Designing a nanobody against MadC

The target is malonyl-S-ACP:biotin-protein carboxyltransferase (MadC) from Malonomonas rubra.

Target sequence: AKWTELQDKSFLEATARERAVGIVDEGTFTEFCGPFDKIYSPHLPLMGEAIEYDDGLVAGVGKIGKKPIFVISQEGRFIGGSIGEVSGAKMVKTIQLASDLYEEMVSEKPDLPEEMRPAVVISFETGGVRLHEANAGLLAHAEVMDQIQNCRGRVPIISLIGSRVGCFGGMGFVAAATDVIIMSQFGRLGLTGPEVIEQEMGKDEFDASDRALVYRTTGGKHKYIIGDCNYLAADSIRSFRETTTAVLQKPMEEIETFRRIGSMEKIKEQIELVKLSVSLKPKDSMDVWAHAGNENPESLINMTLDEFLAQAKRLKA

Starting nanobody, numbered sequentially along its chain: EVQLVESGGGVVQPGRSLRLSCAASGFTFSRYGMHWVRQAPGKGLEWIGNIYHSGRTFYNPSLKSLVTISRDDSTNTLYLQMNSLRAEDTAIYYCAKGTPLYEALTQGRSFDYWGKGTLVTVSS

The predicted pose of the binder on its target:
Amino acid sequence: AKWTELQDKSFLEATARERAVGIVDEGTFTEFCGPFDKIYSPHLPLMGEAIEYDDGLVAGVGKIGKKPIFVISQEGRFIGGSIGEVSGAKMVKTIQLASDLYEEMVSEKPDLPEEMRPAVVISFETGGVRLHEANAGLLAHAEVMDQIQNCRGRVPIISLIGSRVGCFGGMGFVAAATDVIIMSQFGRLGLTGPEVIEQEMGKDEFDASDRALVYRTTGGKHKYIIGDCNYLAADSIRSFRETTTAVLQKPMEEIETFRRIGSMEKIKEQIELVKLSVSLKPKDSMDVWAHAGNENPESLINMTLDEFLAQAKRLKA
Amino acid sequence: EVQLVESGGGVVQPGRSLRLSCAASGFTFSRYGMHWVRQAPGKGLEWIGNIYHSGRTFYNPSLKSLVTISRDDSTNTLYLQMNSLRAEDTAIYYCAKGTPLYEALTQGRSFDYWGKGTLVTVSS
């Protein structure tokens, strides 16, 4: 009942814990809460005593079918979802546990069925590095990137971006490095937040308080059209769960074909697209969408999700 | 049947080093994480650390600088190197086989089999 009710909950409005529990099968989520702080045990060494609370990051493991799913879910209501020493360490260690489990399973059964292959799901909600822990936060970003590279070809990593804060700062690089990015129309993905873009370009060129403009430059529909994300989901835990499930049924070789590599070059392209959008003085991203070949860009704003996906497939073809 | 046999214990002077061994049989040693646990007289169990099948190690923070765990999969042997021994390191030292990782993470059971232990006495 409670889990079933989560399925219809808005992904945008959900808490980090609700997203984590709702993505995996009912009753399967085990949270790495307070990093096993009552005792020192073989499951706890990765978390250590420095990770005694969630620090705005929910981490754990559950299942989708037979597949173990390691979940990392950021809470934007905790210091804007900023990454500090503890949350960074939790993220790094959770990804490492997924690769450890894969290696254990393959050592026991070298022809491991794809349906049993462990995966990582990261639900982003962050504005970036925590200012008072900036050095530790930056180190954590590098360590997460190392773990993502370690997982390539072995453990698929799926990014979910549909939360209120979005995915900005260094975590934009992290998301770009994962195998698959799923966004909702309310999800936002970018290297810097809208206010930083406004400061760099000037308010006349980019008005960060203009919500329609912000969504047209960082939002899920725009990101899907330009290929920065792979899938677009409705704003519900059910839709993100169903999309994640469908992706994870694919063989690892196919999942790898979705990966975005060379993220620095892509970030430069995003900056240039933002500059172009401002220089054209467009009403919205519709002029950019028209440059991509959509003959009726205004209609994309008002389409249902299904209608949008059908139209968008033709634009990407 | 799973068997774990510790050896290398005995009386040792403070400040000295000691290496314990654990001979494993009855399971595919290379597939499992292995652990060291100790129990000082009149005290509860204290987890020392583990080593995954990959060779990656993790230690109790209070002991991290004093111990090293290693494994030799070709001889099915687990090792514990202890340095700068103190009187408070006097304990029975046990080798333990780790529960498979997913079950360990979800069920809270850390060990499924234990050895009988080897006594280490640190005294002059």

All structures and binding outcomes here are computed predictions, not measurements.

1. Problem: Determine whether predicted binding rises after the binder mutations Y52->I + S54->L + G108->S + S110->N. Solution: No, it falls. In the starting binder, Y52 in CDR2 grazes target P42, L46 and L97, while S54 has no stable partner. In CDR3, G108 brushes target H43 and S110 rests on target P42. The mutant cannot be placed reliably, so no single mutation can be blamed. The starting design remains the running best.

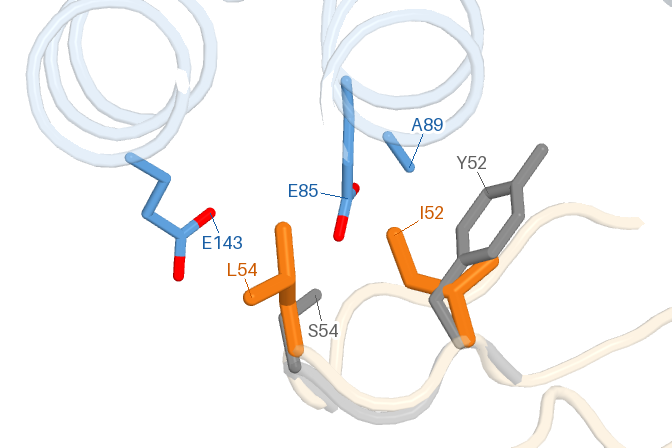
Y52->I + S54->L near target E85, A89 and E143, with the old binder overlaid on the new pose, old side chains gray, new ones orange and target residues blue. Only one of the repeated predictions is pictured each time, with dashes for its possible hydrogen bonds; the text follows the consensus of the predictions, so the two can differ.

2. Problem: Is predicted binding enhanced by R31->S + G33->H + N50->Y + Q107->K? Solution: Yes, enhanced. In CDR1, binder R31 lies against target S107, whereas S31 hydrogen-bonds to target S107 and E108 and packs against the latter. A short hydroxyl side chain may suit this polar stretch of helix, although the gain cannot be assigned to it alone. The other new residues make no lasting contact. All four mutations carry forward.

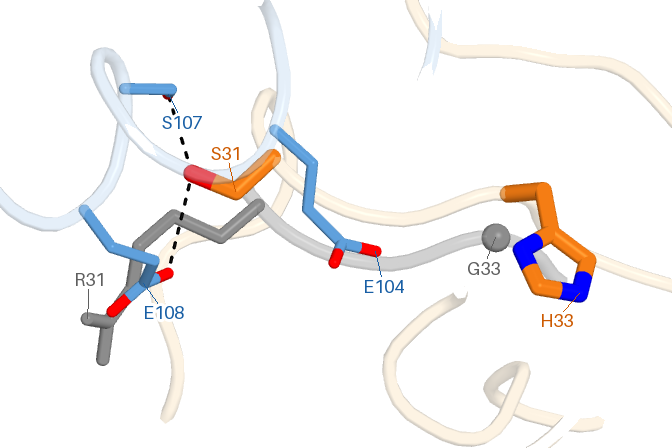
R31->S + G33->H with target E104, S107 and E108.

3. Problem: What is your verdict on H33->Y + K97->R: a help, a hindrance, or neither for predicted binding? Solution: Neither, really. Binder H33 has no stable partner, and Y33 only skims target E104. Binder position 97 keeps its positive charge and stays out of contact. Framework P61 gains packing against target E49, with no evident net benefit. Neither mutation is kept.

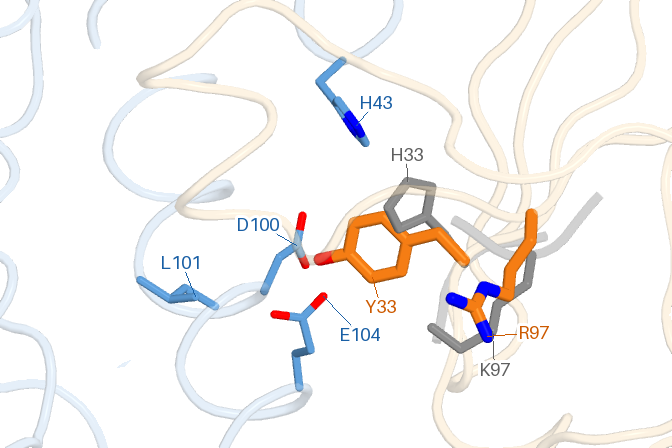
H33->Y + K97->R with target H43, D100, L101 and E104.

4. Problem: True or false: compared with the running best, H33->Y + R56->Q changes predicted binding very little. Solution: False; it deteriorates sharply. Binder R56 in CDR2 lies against target Q96 and forms a salt bridge with target D100, which neutral glutamine cannot reproduce. The mutant has no dependable pose and is dropped. Since Y33 is tolerated in mutant 3, the lost charge is the likelier cause, though it is not tested alone.

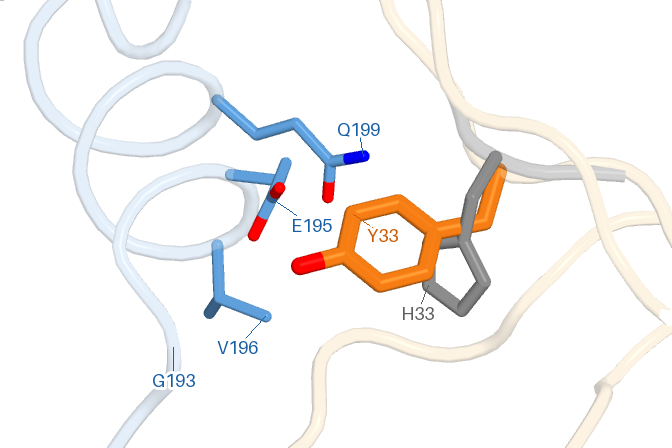
H33->Y near target G193, E195, V196 and Q199, with the old binder overlaid on the new pose.

5. Problem: Does P100->H reduce the binder's predicted hold on the target? Solution: Yes, the hold is greatly reduced. Binder P100 in CDR3 only grazes target E104, yet the mutant finds no convincing placement. So light a contact explains little. Proline restricts the backbone and may shape the loop that brings its hydrophobic neighbours to the target. Binder P100 stays.

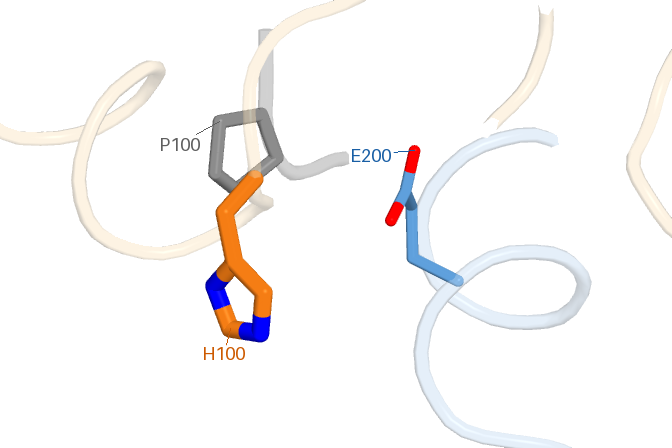
P100->H near target E200, with the old binder overlaid on the new pose.

6. Problem: For predicted binding, is H33->F an upgrade or a downgrade? Solution: An upgrade. Where histidine has no steady partner, binder F33 packs against target D100. In CDR2, Y52 gains a hydrogen bond to the backbone of target D100, and H53 gains one to target E103. The larger, less polar ring plausibly settles both loops against the target helix. This mutant becomes the running best.

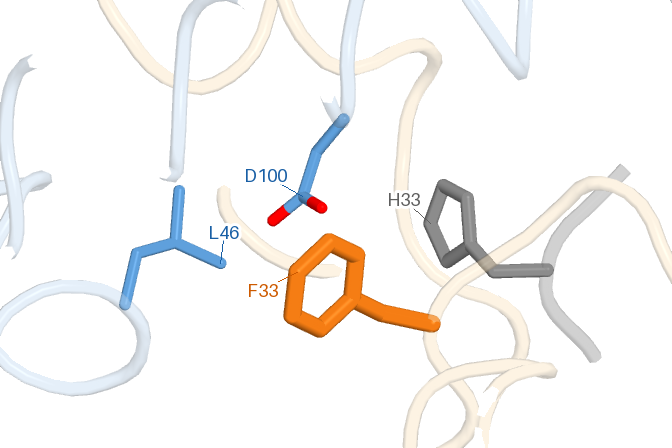
H33->F with target L46 and D100.

7. Problem: Determine whether predicted binding rises after F33->Y + T106->M. Solution: No, it falls steeply. Binder T106 in CDR3 brushes target T30 and V61, while the longer M106 packs against target V61, K63 and P68. The pose shifts, and binder Y102 and L105 gain contacts too. CDR1, however, lets go: Y33 misses target D100, S31 loses its bond to target S107, and Y32 loses target E104 and E108. Extra CDR3 packing seems a poor trade for these contacts. Both mutations are discarded.

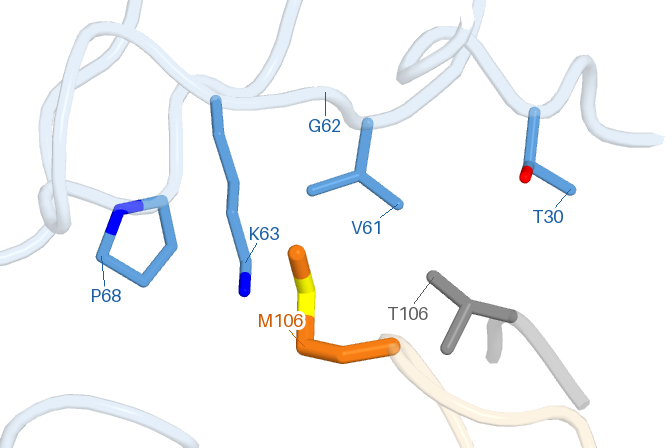
T106->M with target T30, V61, K63 and P68.

8. Problem: Is predicted binding enhanced by F33->Y + G98->A? Solution: No, diminished. Binder Y33 exchanges packing against target D100 for a glancing touch on E104, and binder position 98 remains without a partner. Binder Y32 loses its packing against target E104, while binder H53 trades its hydrogen bond to target E103 for simple packing. Binder Y52 still bonds to target D100, but no longer to its backbone. A looser fit along the helix may explain the decline. The running best stands.

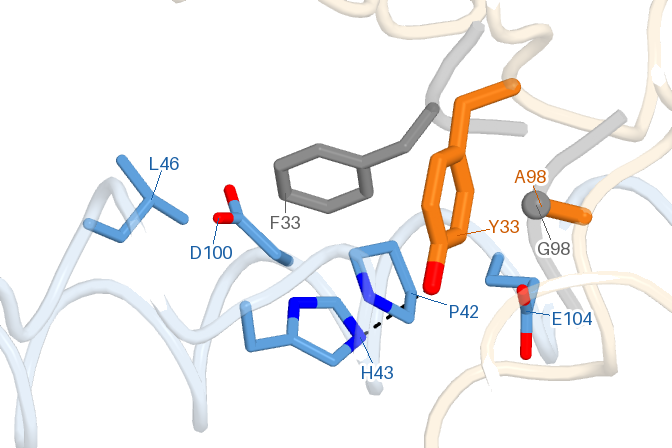
F33->Y + G98->A with target P42, H43, L46, D100 and E104.

9. Problem: Is Y32->W + F33->Y a help, a hindrance, or neither for predicted binding? Solution: A hindrance. Binder W32 lies against target E104 and E108 but lacks the hydrogen bond that tyrosine makes to E108. Binder Y33 again gives up target D100. Hydrogen bonds from binder S31, H53 and R56 to target S107, E103 and Q96, respectively, also disappear. Added bulk apparently cannot replace this polar network, and neither mutation is kept.

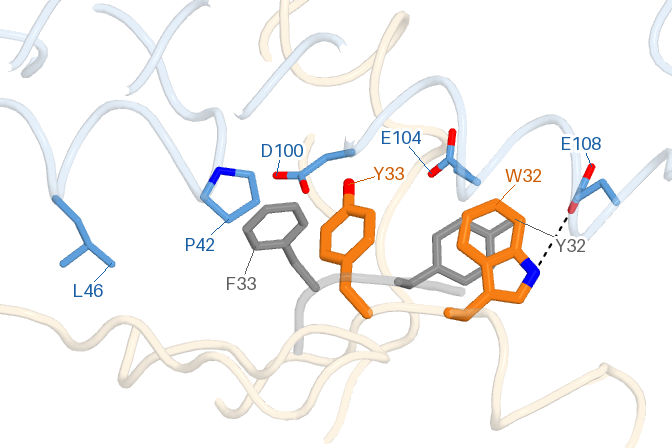
Y32->W + F33->Y with target P42, L46, D100, E104 and E108.

10. Problem: True or false: compared with the running best, F33->Y + Y102->F changes predicted binding very little. Solution: False; it improves. Here binder Y33 keeps the packing against target D100 and adds a hydrogen bond to it, while binder Y52 gains one to target E103. In CDR3, F102 meets the same target residues as tyrosine does: V61, K63, P68 and L101. Removing a hydroxyl from this largely nonpolar patch may let the binder sit so that Y33 can bond, which it fails to do in earlier mutants. Both mutations carry forward and share the credit.

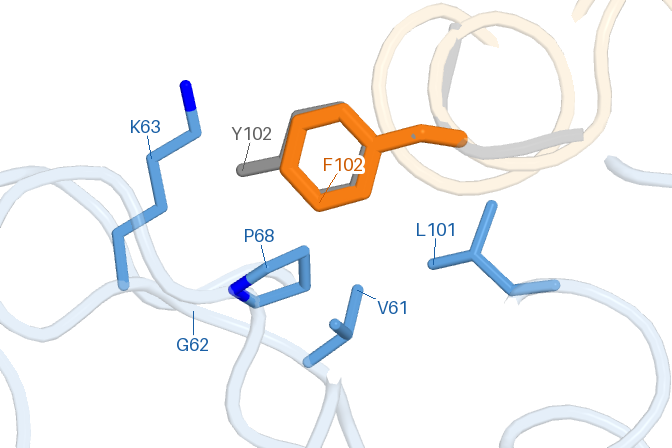
Y102->F with target V61, G62, K63, P68 and L101.

11. Problem: Does F102->Y + E103->A reduce the binder's predicted hold on the target? Solution: Yes, the hold is reduced. Binder position 102 keeps its partners, and binder position 103 has none before or after. Yet the pose shifts. Binder S31 gains packing against target E108, but Y32 loses target E104, and binder Y33 and Y52 lose their bonds to target D100 and E103, respectively. Either mutation could be acting indirectly, and both are dropped.

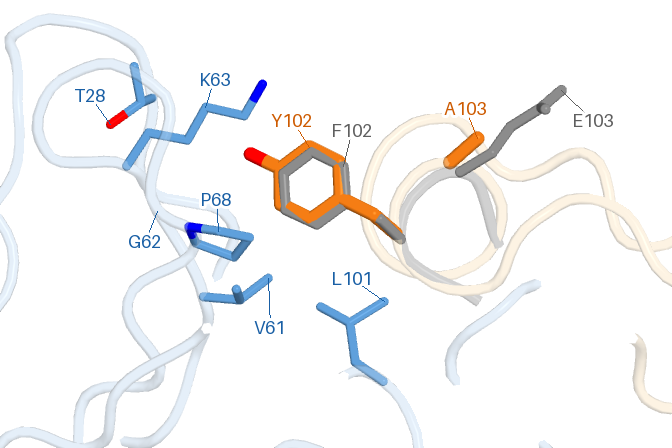
F102->Y + E103->A with target T28, V61, K63, P68 and L101.

12. Problem: For predicted binding, is H53->Q + G98->S + F102->Y an upgrade or a downgrade? Solution: A large downgrade. The mutant replaces the histidine that bonds to target E103, gives a side chain to a noncontacting CDR3 glycine, and returns the hydroxyl to binder position 102. No trustworthy pose emerges, so contacts cannot show which matters most. The running best is unchanged.

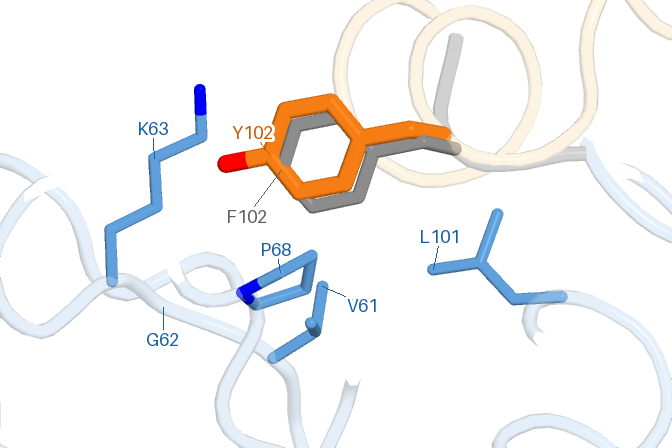
F102->Y with target V61, G62, K63, P68 and L101.

13. Problem: Determine whether predicted binding rises after Y32->F + F102->Y. Solution: No, it falls. Lacking a hydroxyl, binder F32 rests against target E108 without bonding to it, and no longer packs against target E104. Binder Y102 occupies the usual patch. As in mutant 11, binder Y33 and Y52 lose their respective bonds to target D100 and E103. New contacts from binder S31 to target E108 and from binder Y50 to the backbone of target P45 apparently fail to compensate. Neither mutation is kept.

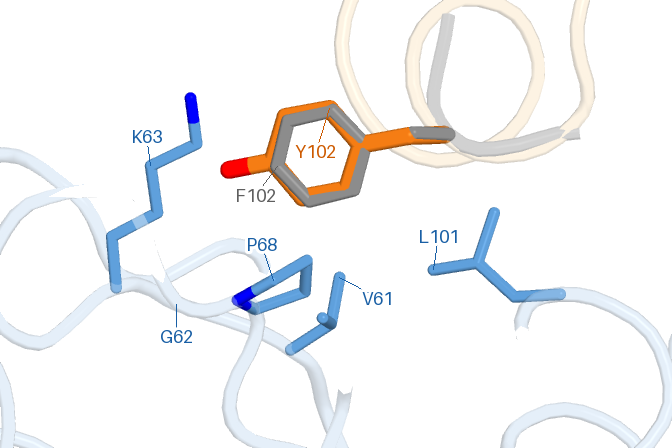
F102->Y beside target V61, G62, K63, P68 and L101.

14. Problem: Is predicted binding enhanced by F102->Y + T106->Q? Solution: No, greatly diminished. In the running best, binder F102 packs against the patch around target V61, and binder T106 lightly touches target T30 and V61. Larger, more polar side chains may fit poorly there, but without a reliable pose for the mutant this is conjecture. Both mutations are discarded.

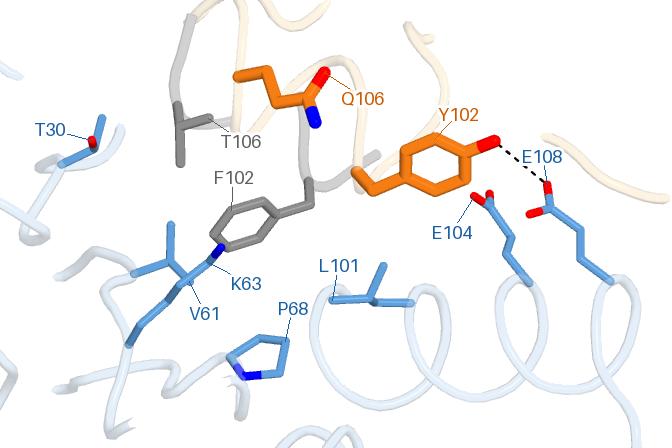
F102->Y + T106->Q with target T30, V61, K63, P68 and L101.

The overall best is mutant 10, which differs from the start by R31->S + G33->Y + N50->Y + Y102->F + Q107->K. It is predicted to bind far better than the starting design, and its interface is modelled with moderate confidence.

Final sequence: EVQLVESGGGVVQPGRSLRLSCAASGFTFSSYYMHWVRQAPGKGLEWIGYIYHSGRTFYNPSLKSLVTISRDDSTNTLYLQMNSLRAEDTAIYYCAKGTPLFEALTKGRSFDYWGKGTLVTVSS

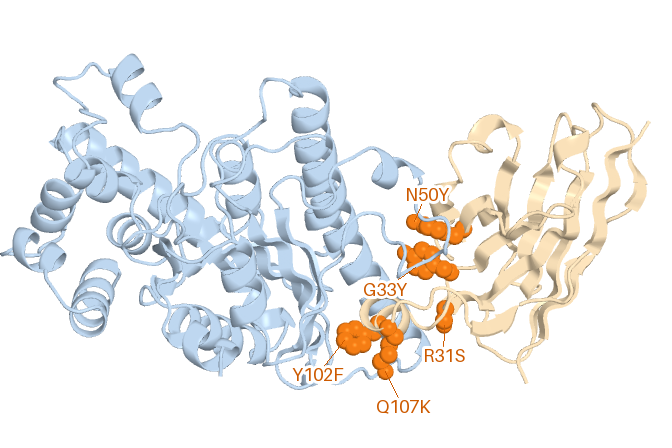
The whole final complex, with the target pale blue, the binder pale orange and side chains that differ from the start as orange spheres.

Along the acidic target helix from Q96 to E108, the predictions favor hydrogen-bonding side chains and a positive charge. On the binder, that means a small S31, tyrosines at 32, 33 and 52, H53 facing target E103, and R56 bridging to target D100. They also favor nonpolar packing: binder L101 against target L97, D100 and L101, binder F102 on the patch around target V61, binder L105 against target F32 and F70, and binder F58 and F111 on target P45 and P42, respectively.

Binder Y33 and F102 are favored as a pair, since the hydrogen bond from Y33 to target D100 appears only alongside F102. With binder Y102, phenylalanine fares best at position 33. The predictions argue against histidine in place of binder P100. Less certainly, because these mutations come with others, they also disfavor neutralizing binder R56, replacing Y32, Y52 or H53, and enlarging G98 or T106.